# Nanobody substitutions against a HicB-like antitoxin domain protein

Target, a HicB-like antitoxin of toxin-antitoxin system domain-containing protein (possibly one domain of it): MKSYVFRVVIEEDSFEDGGQAYHAYCPALAGCHTWGHTSEEALVNIQEAVELYVEDLIESSGEIPTDPSKGAVEFDTPSVVVNV

Starting nanobody: QVQLVESGGALVQPGGSLRLSCAASGFTVSRAIMRWYRQAPGKEREWVATINGRRGLTAYEDSVKGRFTISRDDARNTVYLQMNSLKPEDTAVYYCAKQDGPTVSRDIKQSWGQGTQVTVSS

Predicted starting complex, target first:
Amino acid sequence: MKSYVFRVVIEEDSFEDGGQAYHAYCPALAGCHTWGHTSEEALVNIQEAVELYVEDLIESSGEIPTDPSKGAVEFDTPSVVVNV
Amino acid sequence: QVQLVESGGALVQPGGSLRLSCAASGFTVSRAIMRWYRQAPGKEREWVATINGRRGLTAYEDSVKGRFTISRDDARNTVYLQMNSLKPEDTAVYYCAKQDGPTVSRDIKQSWGQGTQVTVSS
């Protein structure tokens, strides 16, 4: 069983209509973005976006990026993630 | 064809409670990001709460935290908004929304229901 940990970035932004937004993305996964109305919404939704992205890579026999400089790490054993 | 039908809106006194329902068809709610919005007369539609599709994680607009709870019943393909400690400023038409596809821009594309009226007045 392999585990992957990805760093995500959340930054302030604006919706197309000018309303306050938060942009979340995963630097190691090209095109993996989401937008939320708050940083909390963006955070919970980027988690889903990353999981779907990785599942699509696995299903298409693609390689999962593991570039430590972009905050992606692979573990060959079970892992837990602690957010404080 | 995606359809969302909201229900449960009513007239209620301040401090009261309501539960809104959003019956969904044409897709599986546990595979979609679902949101509640509300629109008061003369105001822009505003986001209230989100539940994401995979883990059912939730997020709330600050003014409703601790009072409102978004949830879903996967067997009934229905999303709920439990509203407690209602205030006059919660008066609005409440809309259920399904996010259409992955978010790829600053414009969150969504499918909308017709809305249900919630009125909080003494």
């Amino acid at each position: 069983m392999k585990s992957y940990v990805f760093r995500v970035v959340i930054e302030e932004d604006s919706f197309e209509d000018g309303g306050q937004a938060y942009h979340a993305y995963c630097p190691a996964l090209a095109g993996c973005h989401t937008w939320g109305h708050t940083s909390e919404e963006a955070l919970v939704n980027i988690q889903e976006a990353v999981e779907l992205y990785v599942e699509d890579l696995i299903e298409s026999s693609g390689e999962i990026p593991t570039d430590p400089s972009k905050g992606a790490v692979e573990f060959d054993t079970p892992s837990v993630v602690v957010n404080v | 064809q995606v359809q969302l039908v909201e229900s449960g809106g009513a007239l209620v006194q301040p401090g009261g409670s309501l539960r809104l329902s959003c019956a969904a068809s044409g897709f599986t709610v546990s595979r979609a990001i679902m949101r509640w919005y509300r629109q008061a007369p003369g105001k822009e539609r505003e986001w209230v709460a989100t539940i994401n599709g995979r883990r059912g994680l939730t997020a709330y607009e600050d003014s409703v935290k601790g009072r409102f709870t978004i949830s879903r019943d996967d067997a009934r393909n229905t999303v709920y908004l439990q509203m407690n400690s209602l205030k006059p400023e919660d008066t609005a038409v409440y809309y259920c929304a399904k996010q259409d596809g992955p978010t790829v821009s600053r414009d969150i594309k969504q499918s909308w229901g017709q809305g249900t009226q919630v009125t909080v007045s003494s």

The site comprised an acidic helical stretch of the target around Glu41, Glu48 and Glu51, and strands bearing Asp13, Phe15 and Trp35. The starting nanobody met the helical stretch mainly through CDR1, CDR2 and its framework, and the strands through CDR3.

All structures and binding changes were computed, not measured. Numbering runs sequentially along each chain, and residues are the nanobody's unless marked as the target's.

Trial 1. With histidine in place of Ile33 (CDR1) and phenylalanine in place of Leu57 (CDR2), the variant was predicted to bind more weakly than the start. Ile33 had rested against target Asn45, and Leu57 against target Val44. The rings may have fitted poorly, but the variant could not be placed reliably.

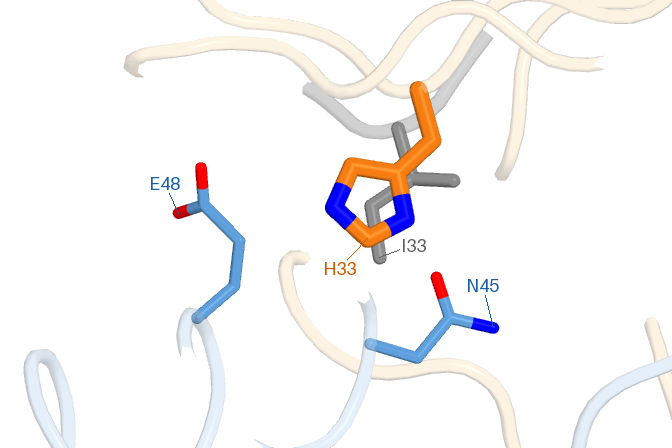
Histidine in place of Ile33 near target Asn45 and Glu48, with the old side chain gray, the new orange and target residues blue. Each close-up shows one of several predicted models, with close polar atoms joined by dashes; the description keeps to bonds found in a majority of the models.

Trial 2. With serine in place of Asn52 (CDR2) and tyrosine in place of Thr103 (CDR3), modelled binding improved. Position 52 lost its hydrogen bond to the target Val44 backbone. Whereas Thr103 had lain against target Thr34, tyrosine reached target Ala49 and Leu52, plausibly burying more nonpolar surface. Neighboring CDR3 residues also gained contacts. This variant became the current lead.

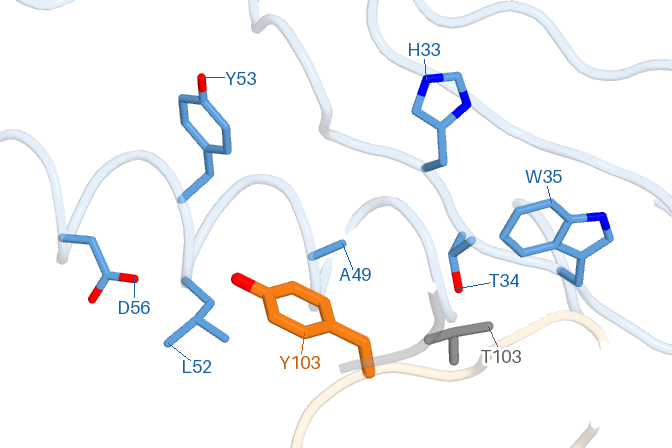
Tyrosine in place of Thr103, with target Thr34, Ala49 and Leu52.

Trial 3. For asparagine in place of Ser52 and leucine in place of Gly53, both in CDR2, the model expected binding to fall sharply. Both old residues had grazed target Glu48, and no dependable pose emerged afterward. Since the start had accommodated Asn52, crowding by leucine seemed the likelier cause.

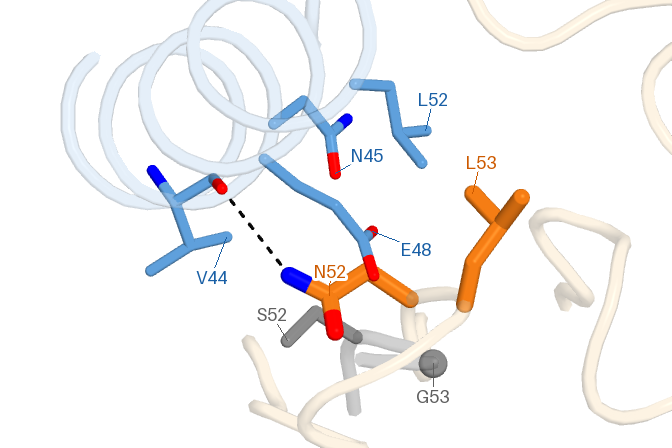
Asparagine in place of Ser52 and leucine in place of Gly53, with target Val44 and Glu48.

Trial 4. Relative to the current lead, isoleucine in place of Val29 (CDR1) and glycine in place of Val104 (CDR3) were predicted to favor complex formation. Position 29 made no lasting contact either way. Glycine gave up a backbone hydrogen bond to target Thr34 and packing against target Trp35 and Asn45, while Arg54 gained contact with target Glu51. These contacts did not readily explain the improvement. Both substitutions were kept.

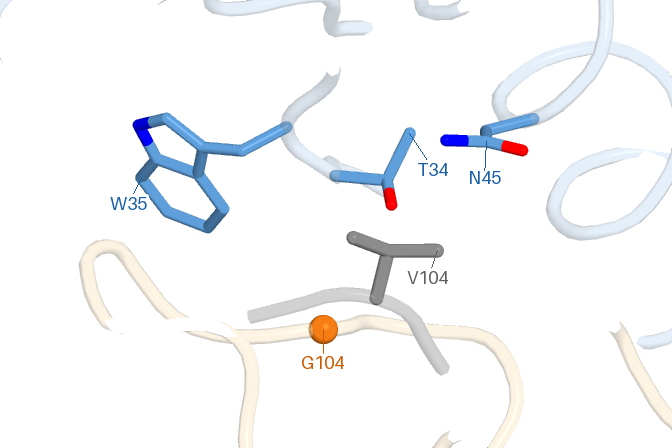
Glycine in place of Val104, with target Thr34, Trp35 and Asn45.

Trial 5. With threonine in place of Tyr103 and aspartate in place of Gly104, the variant was a much weaker predicted binder than the current lead. Threonine hydrogen-bonded through its backbone to target Thr34 but lacked tyrosine's packing against target Ala49 and Tyr53. Aspartate, like glycine, only skimmed the surface, and Arg31 lost its salt bridge to target Glu55. Reduced packing and added negative charge may both have hurt.

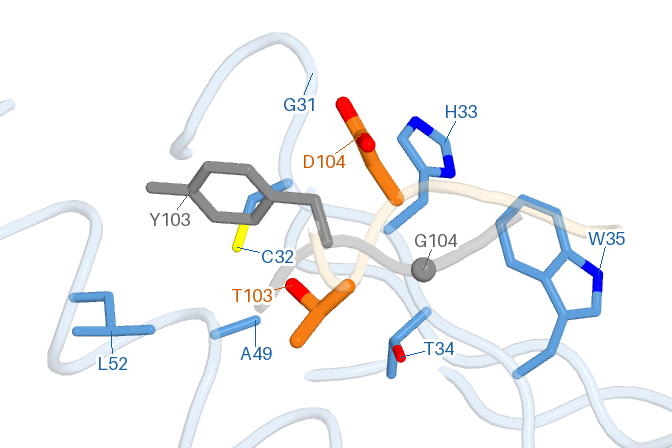
Threonine in place of Tyr103 and aspartate in place of Gly104, with target Thr34, Trp35 and Ala49.

Trial 6. With threonine in place of Arg35 (CDR1) and phenylalanine in place of Arg54 (CDR2), computed binding was severely impaired. The arginines had formed salt bridges with target Glu41 and Glu55, respectively. The variant's pose was uncertain, but losing both charge pairs was a plausible cause.

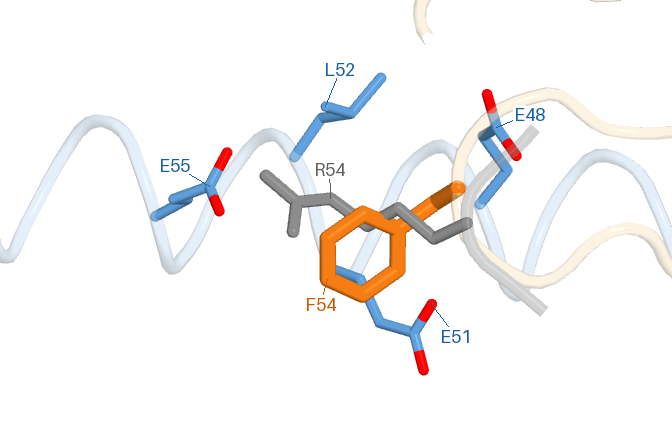
Phenylalanine in place of Arg54, with target Glu48, Glu51, Leu52 and Glu55.

Trial 7. For aspartate in place of Gly101 and leucine in place of Ile108, both in CDR3, the model expected binding to rise. Position 101 had no stable contact before or after, and leucine kept packing against target Phe15 but not Trp35. The benefit may have been indirect: despite some packing losses elsewhere, Arg54 gained a salt bridge to target Glu48, and Tyr103 contacted target Leu52 and hydrogen-bonded to target Asp56. Both substitutions were carried forward.

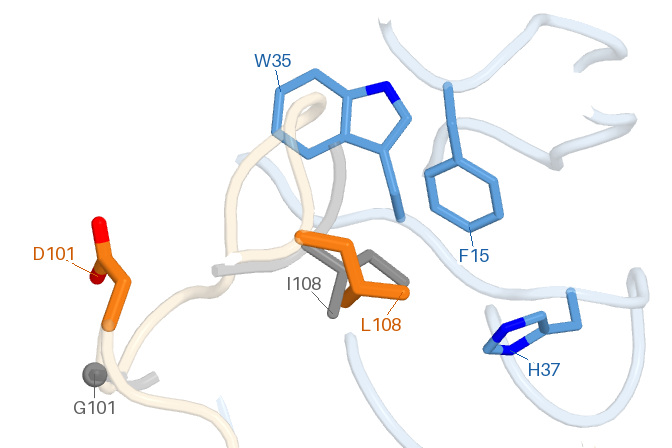
Leucine in place of Ile108 and aspartate in place of Gly101, with target Phe15, Trp35 and His37.

Trial 8. Threonine in place of Ser52 and lysine in place of Arg55 (CDR2) seemed to leave modelled complex formation about unchanged. Threonine sat more snugly against target Val44 and Glu48. Lysine lost contact with target Gln47 but preserved the salt bridge to target Glu51, suggesting that either cation could serve. Neither substitution was kept.

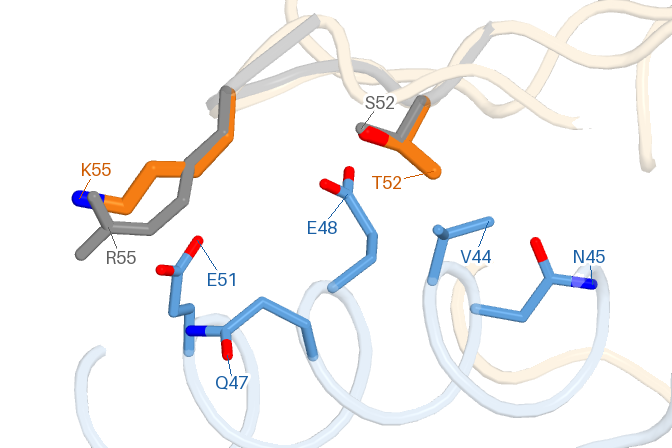
Lysine in place of Arg55 and threonine in place of Ser52, with target Val44, Gln47, Glu48 and Glu51.

Trial 9. With threonine in place of Tyr103 and isoleucine in place of Ser105 (CDR3), the variant was predicted to be far weaker than the current lead. Of tyrosine's partners, threonine retained only target Ala49, while position 105 still just brushed target Trp35. The smaller residue at 103 probably contributed, echoing trial 5, though neither trial isolated it.

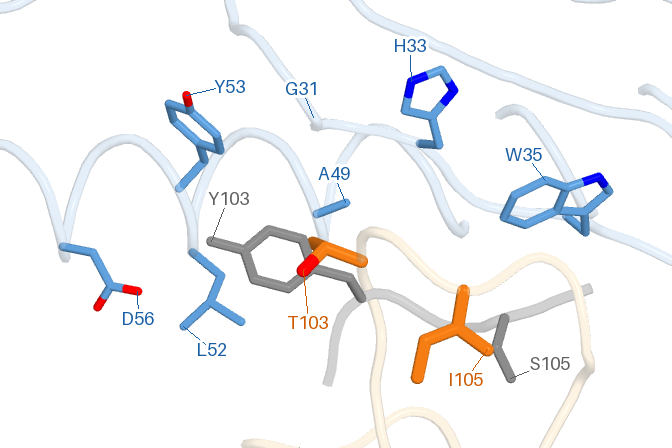
Threonine in place of Tyr103 and isoleucine in place of Ser105, with target Trp35, Ala49, Tyr53 and Asp56.

Trial 10. With leucine in place of Thr50 (CDR2) and lysine in place of Arg106 (CDR3), predicted binding was impaired. Leucine added contact with target Val44 but lost threonine's hydrogen bond to target Glu41. Lysine kept the salt bridge to target Asp13 without arginine's hydrogen bonds to target Ser14. Charge and packing apparently could not replace those polar contacts.

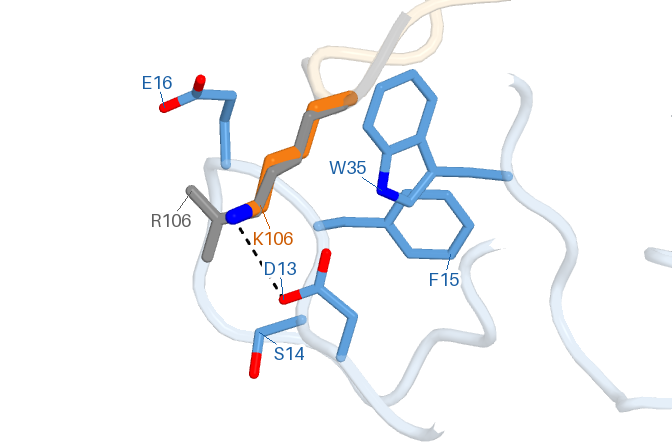
Lysine in place of Arg106, with target Asp13, Ser14, Phe15 and Trp35.

Trial 11. For glutamate in place of Ile33 and lysine in place of Arg55, the model expected binding to fall. Position 33 lost its packing against target Asn45 and Glu48 and brought a negative charge near target Glu41. Lysine still paired with target Glu51, as in trial 8, making glutamate the likelier liability.

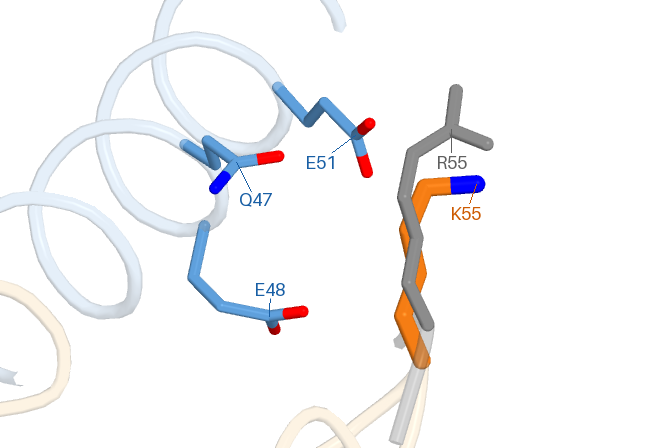
Lysine in place of Arg55, with target Gln47, Glu48 and Glu51.

Trial 12. Relative to the current lead, asparagine in place of Arg54 and isoleucine in place of Ser105 were predicted to strongly disfavor complex formation. Asparagine hydrogen-bonded to target Glu51 but forfeited salt bridges to target Glu48 and Glu55 and packing against target Leu52. Lost charge pairing probably mattered, although Ile105, again marginal to the interface, could not be cleared.

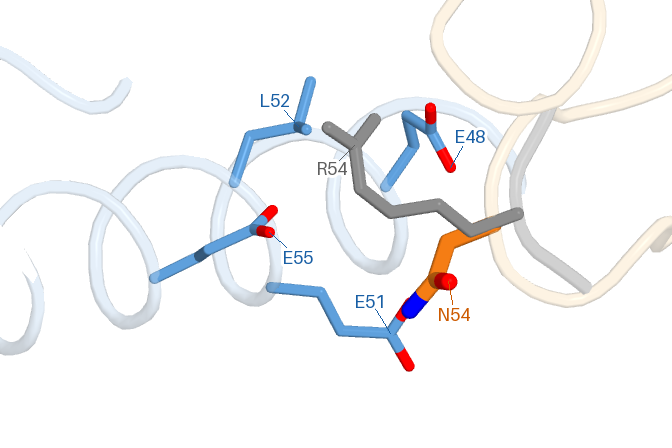
Asparagine in place of Arg54, with target Glu48, Glu51, Leu52 and Glu55.

Trial 13. With tyrosine in place of Thr50 and valine in place of Arg106, the variant was expected to bind far more weakly than the current lead. No reliable pose was found. Valine presumably could not reproduce arginine's network with target Asp13 through Glu16 and Trp35, and tyrosine may have crowded target Glu41.

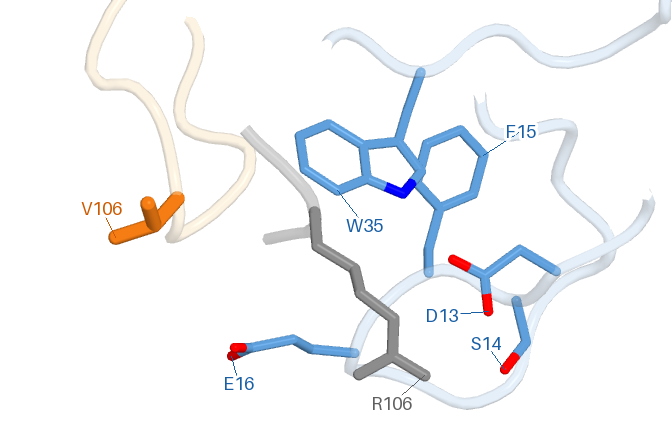
Valine in place of Arg106, laid onto the earlier design's pose, with target Asp13 through Glu16 and Trp35.

Trial 14. With asparagine in place of Arg35 and tyrosine in place of Arg55, modelled binding was greatly impaired. Asparagine scarcely reached target Glu41, and tyrosine merely leaned on target Glu51, so both salt bridges disappeared. Framework Tyr37 also lost its hydrogen bond to target His37. New hydrogen bonds elsewhere apparently did not compensate.

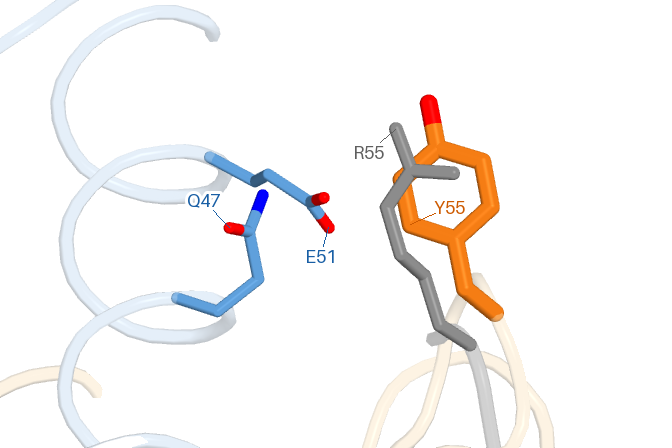
Tyrosine in place of Arg55, with target Gln47 and Glu51.

Trial 15. For glutamine in place of Leu57 and aspartate in place of Ala59 (CDR2), the model expected binding to drop steeply. Leucine had covered target Val44 and Gln47, and alanine had nestled against target Glu40 and Glu41. Without a trustworthy pose, lost nonpolar contact and repulsion between carboxylates remained conjectures.

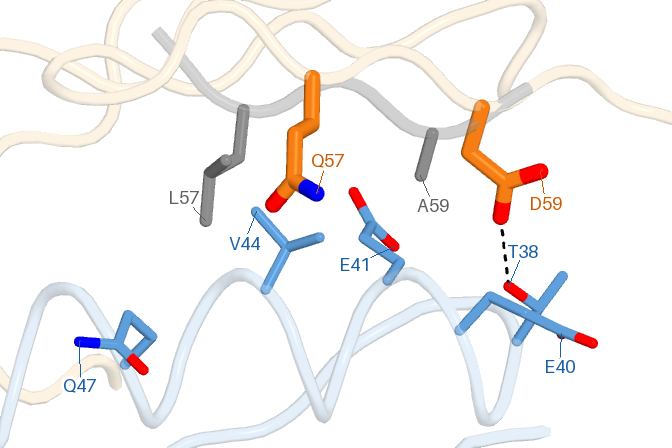
Aspartate in place of Ala59 and glutamine in place of Leu57, with target Glu40, Glu41, Val44 and Gln47.

Trial 16. Relative to the current lead, isoleucine in place of both Tyr103 and Leu108 seemed to disfavor complex formation in the model. Position 108 still contacted target Phe15. Ile103 kept packing against target Ala49, Leu52 and Tyr53 but lacked the hydrogen bonds to target Thr34 and Asp56, suggesting that nonpolar contact was only part of tyrosine's contribution.

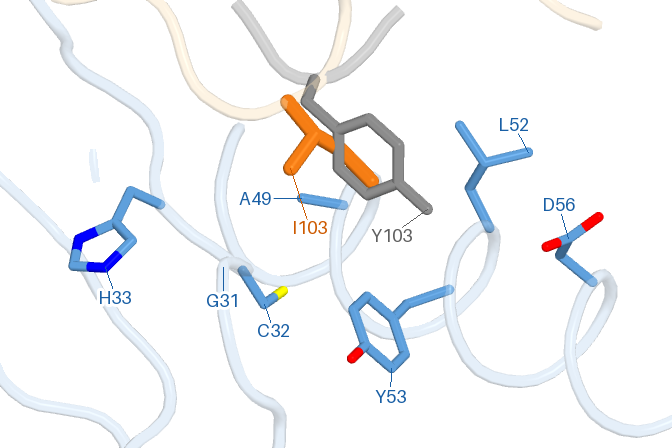
Isoleucine in place of Tyr103, with target Ala49, Leu52, Tyr53 and Asp56.

The best design came from trial 7 and carried Ile29, Ser52, Asp101, Tyr103, Gly104 and Leu108. It was predicted to bind far better than the start, with a confidently modelled interface.

Final nanobody: QVQLVESGGALVQPGGSLRLSCAASGFTISRAIMRWYRQAPGKEREWVATISGRRGLTAYEDSVKGRFTISRDDARNTVYLQMNSLKPEDTAVYYCAKQDDPYGSRDLKQSWGQGTQVTVSS

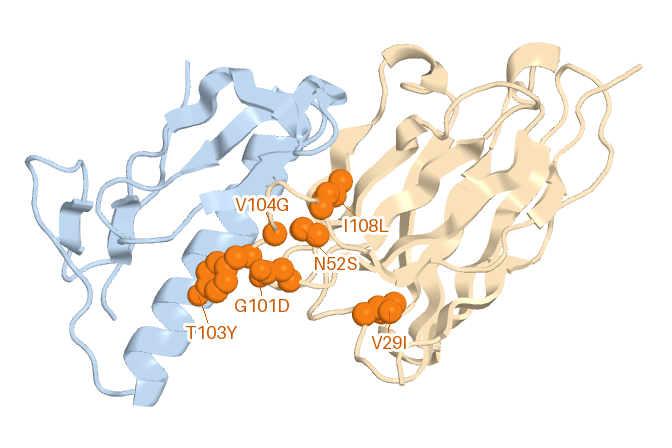
The final complex, with the target pale blue, the nanobody pale orange and side chains differing from the start as orange spheres.

Overall, the predictions favored positive side chains facing the target's carboxylates: Arg35 at target Glu41, Arg54 at target Glu48 and Glu55, arginine or lysine at 55 for target Glu51, and Arg106 at target Asp13. They also favored tyrosine at 103, combining packing with hydrogen bonding, a small hydroxyl residue at 50, and aliphatic residues at 33, 57, 59 and 108. Framework Tyr37, Trp47 and Lys65 contributed contacts but were never varied. Because substitutions came in pairs, individual preferences remained inferences. The predictions argued against neutralizing those arginines, placing acids at 33 or 59, adding bulk at 50 or 53, and shrinking Tyr103.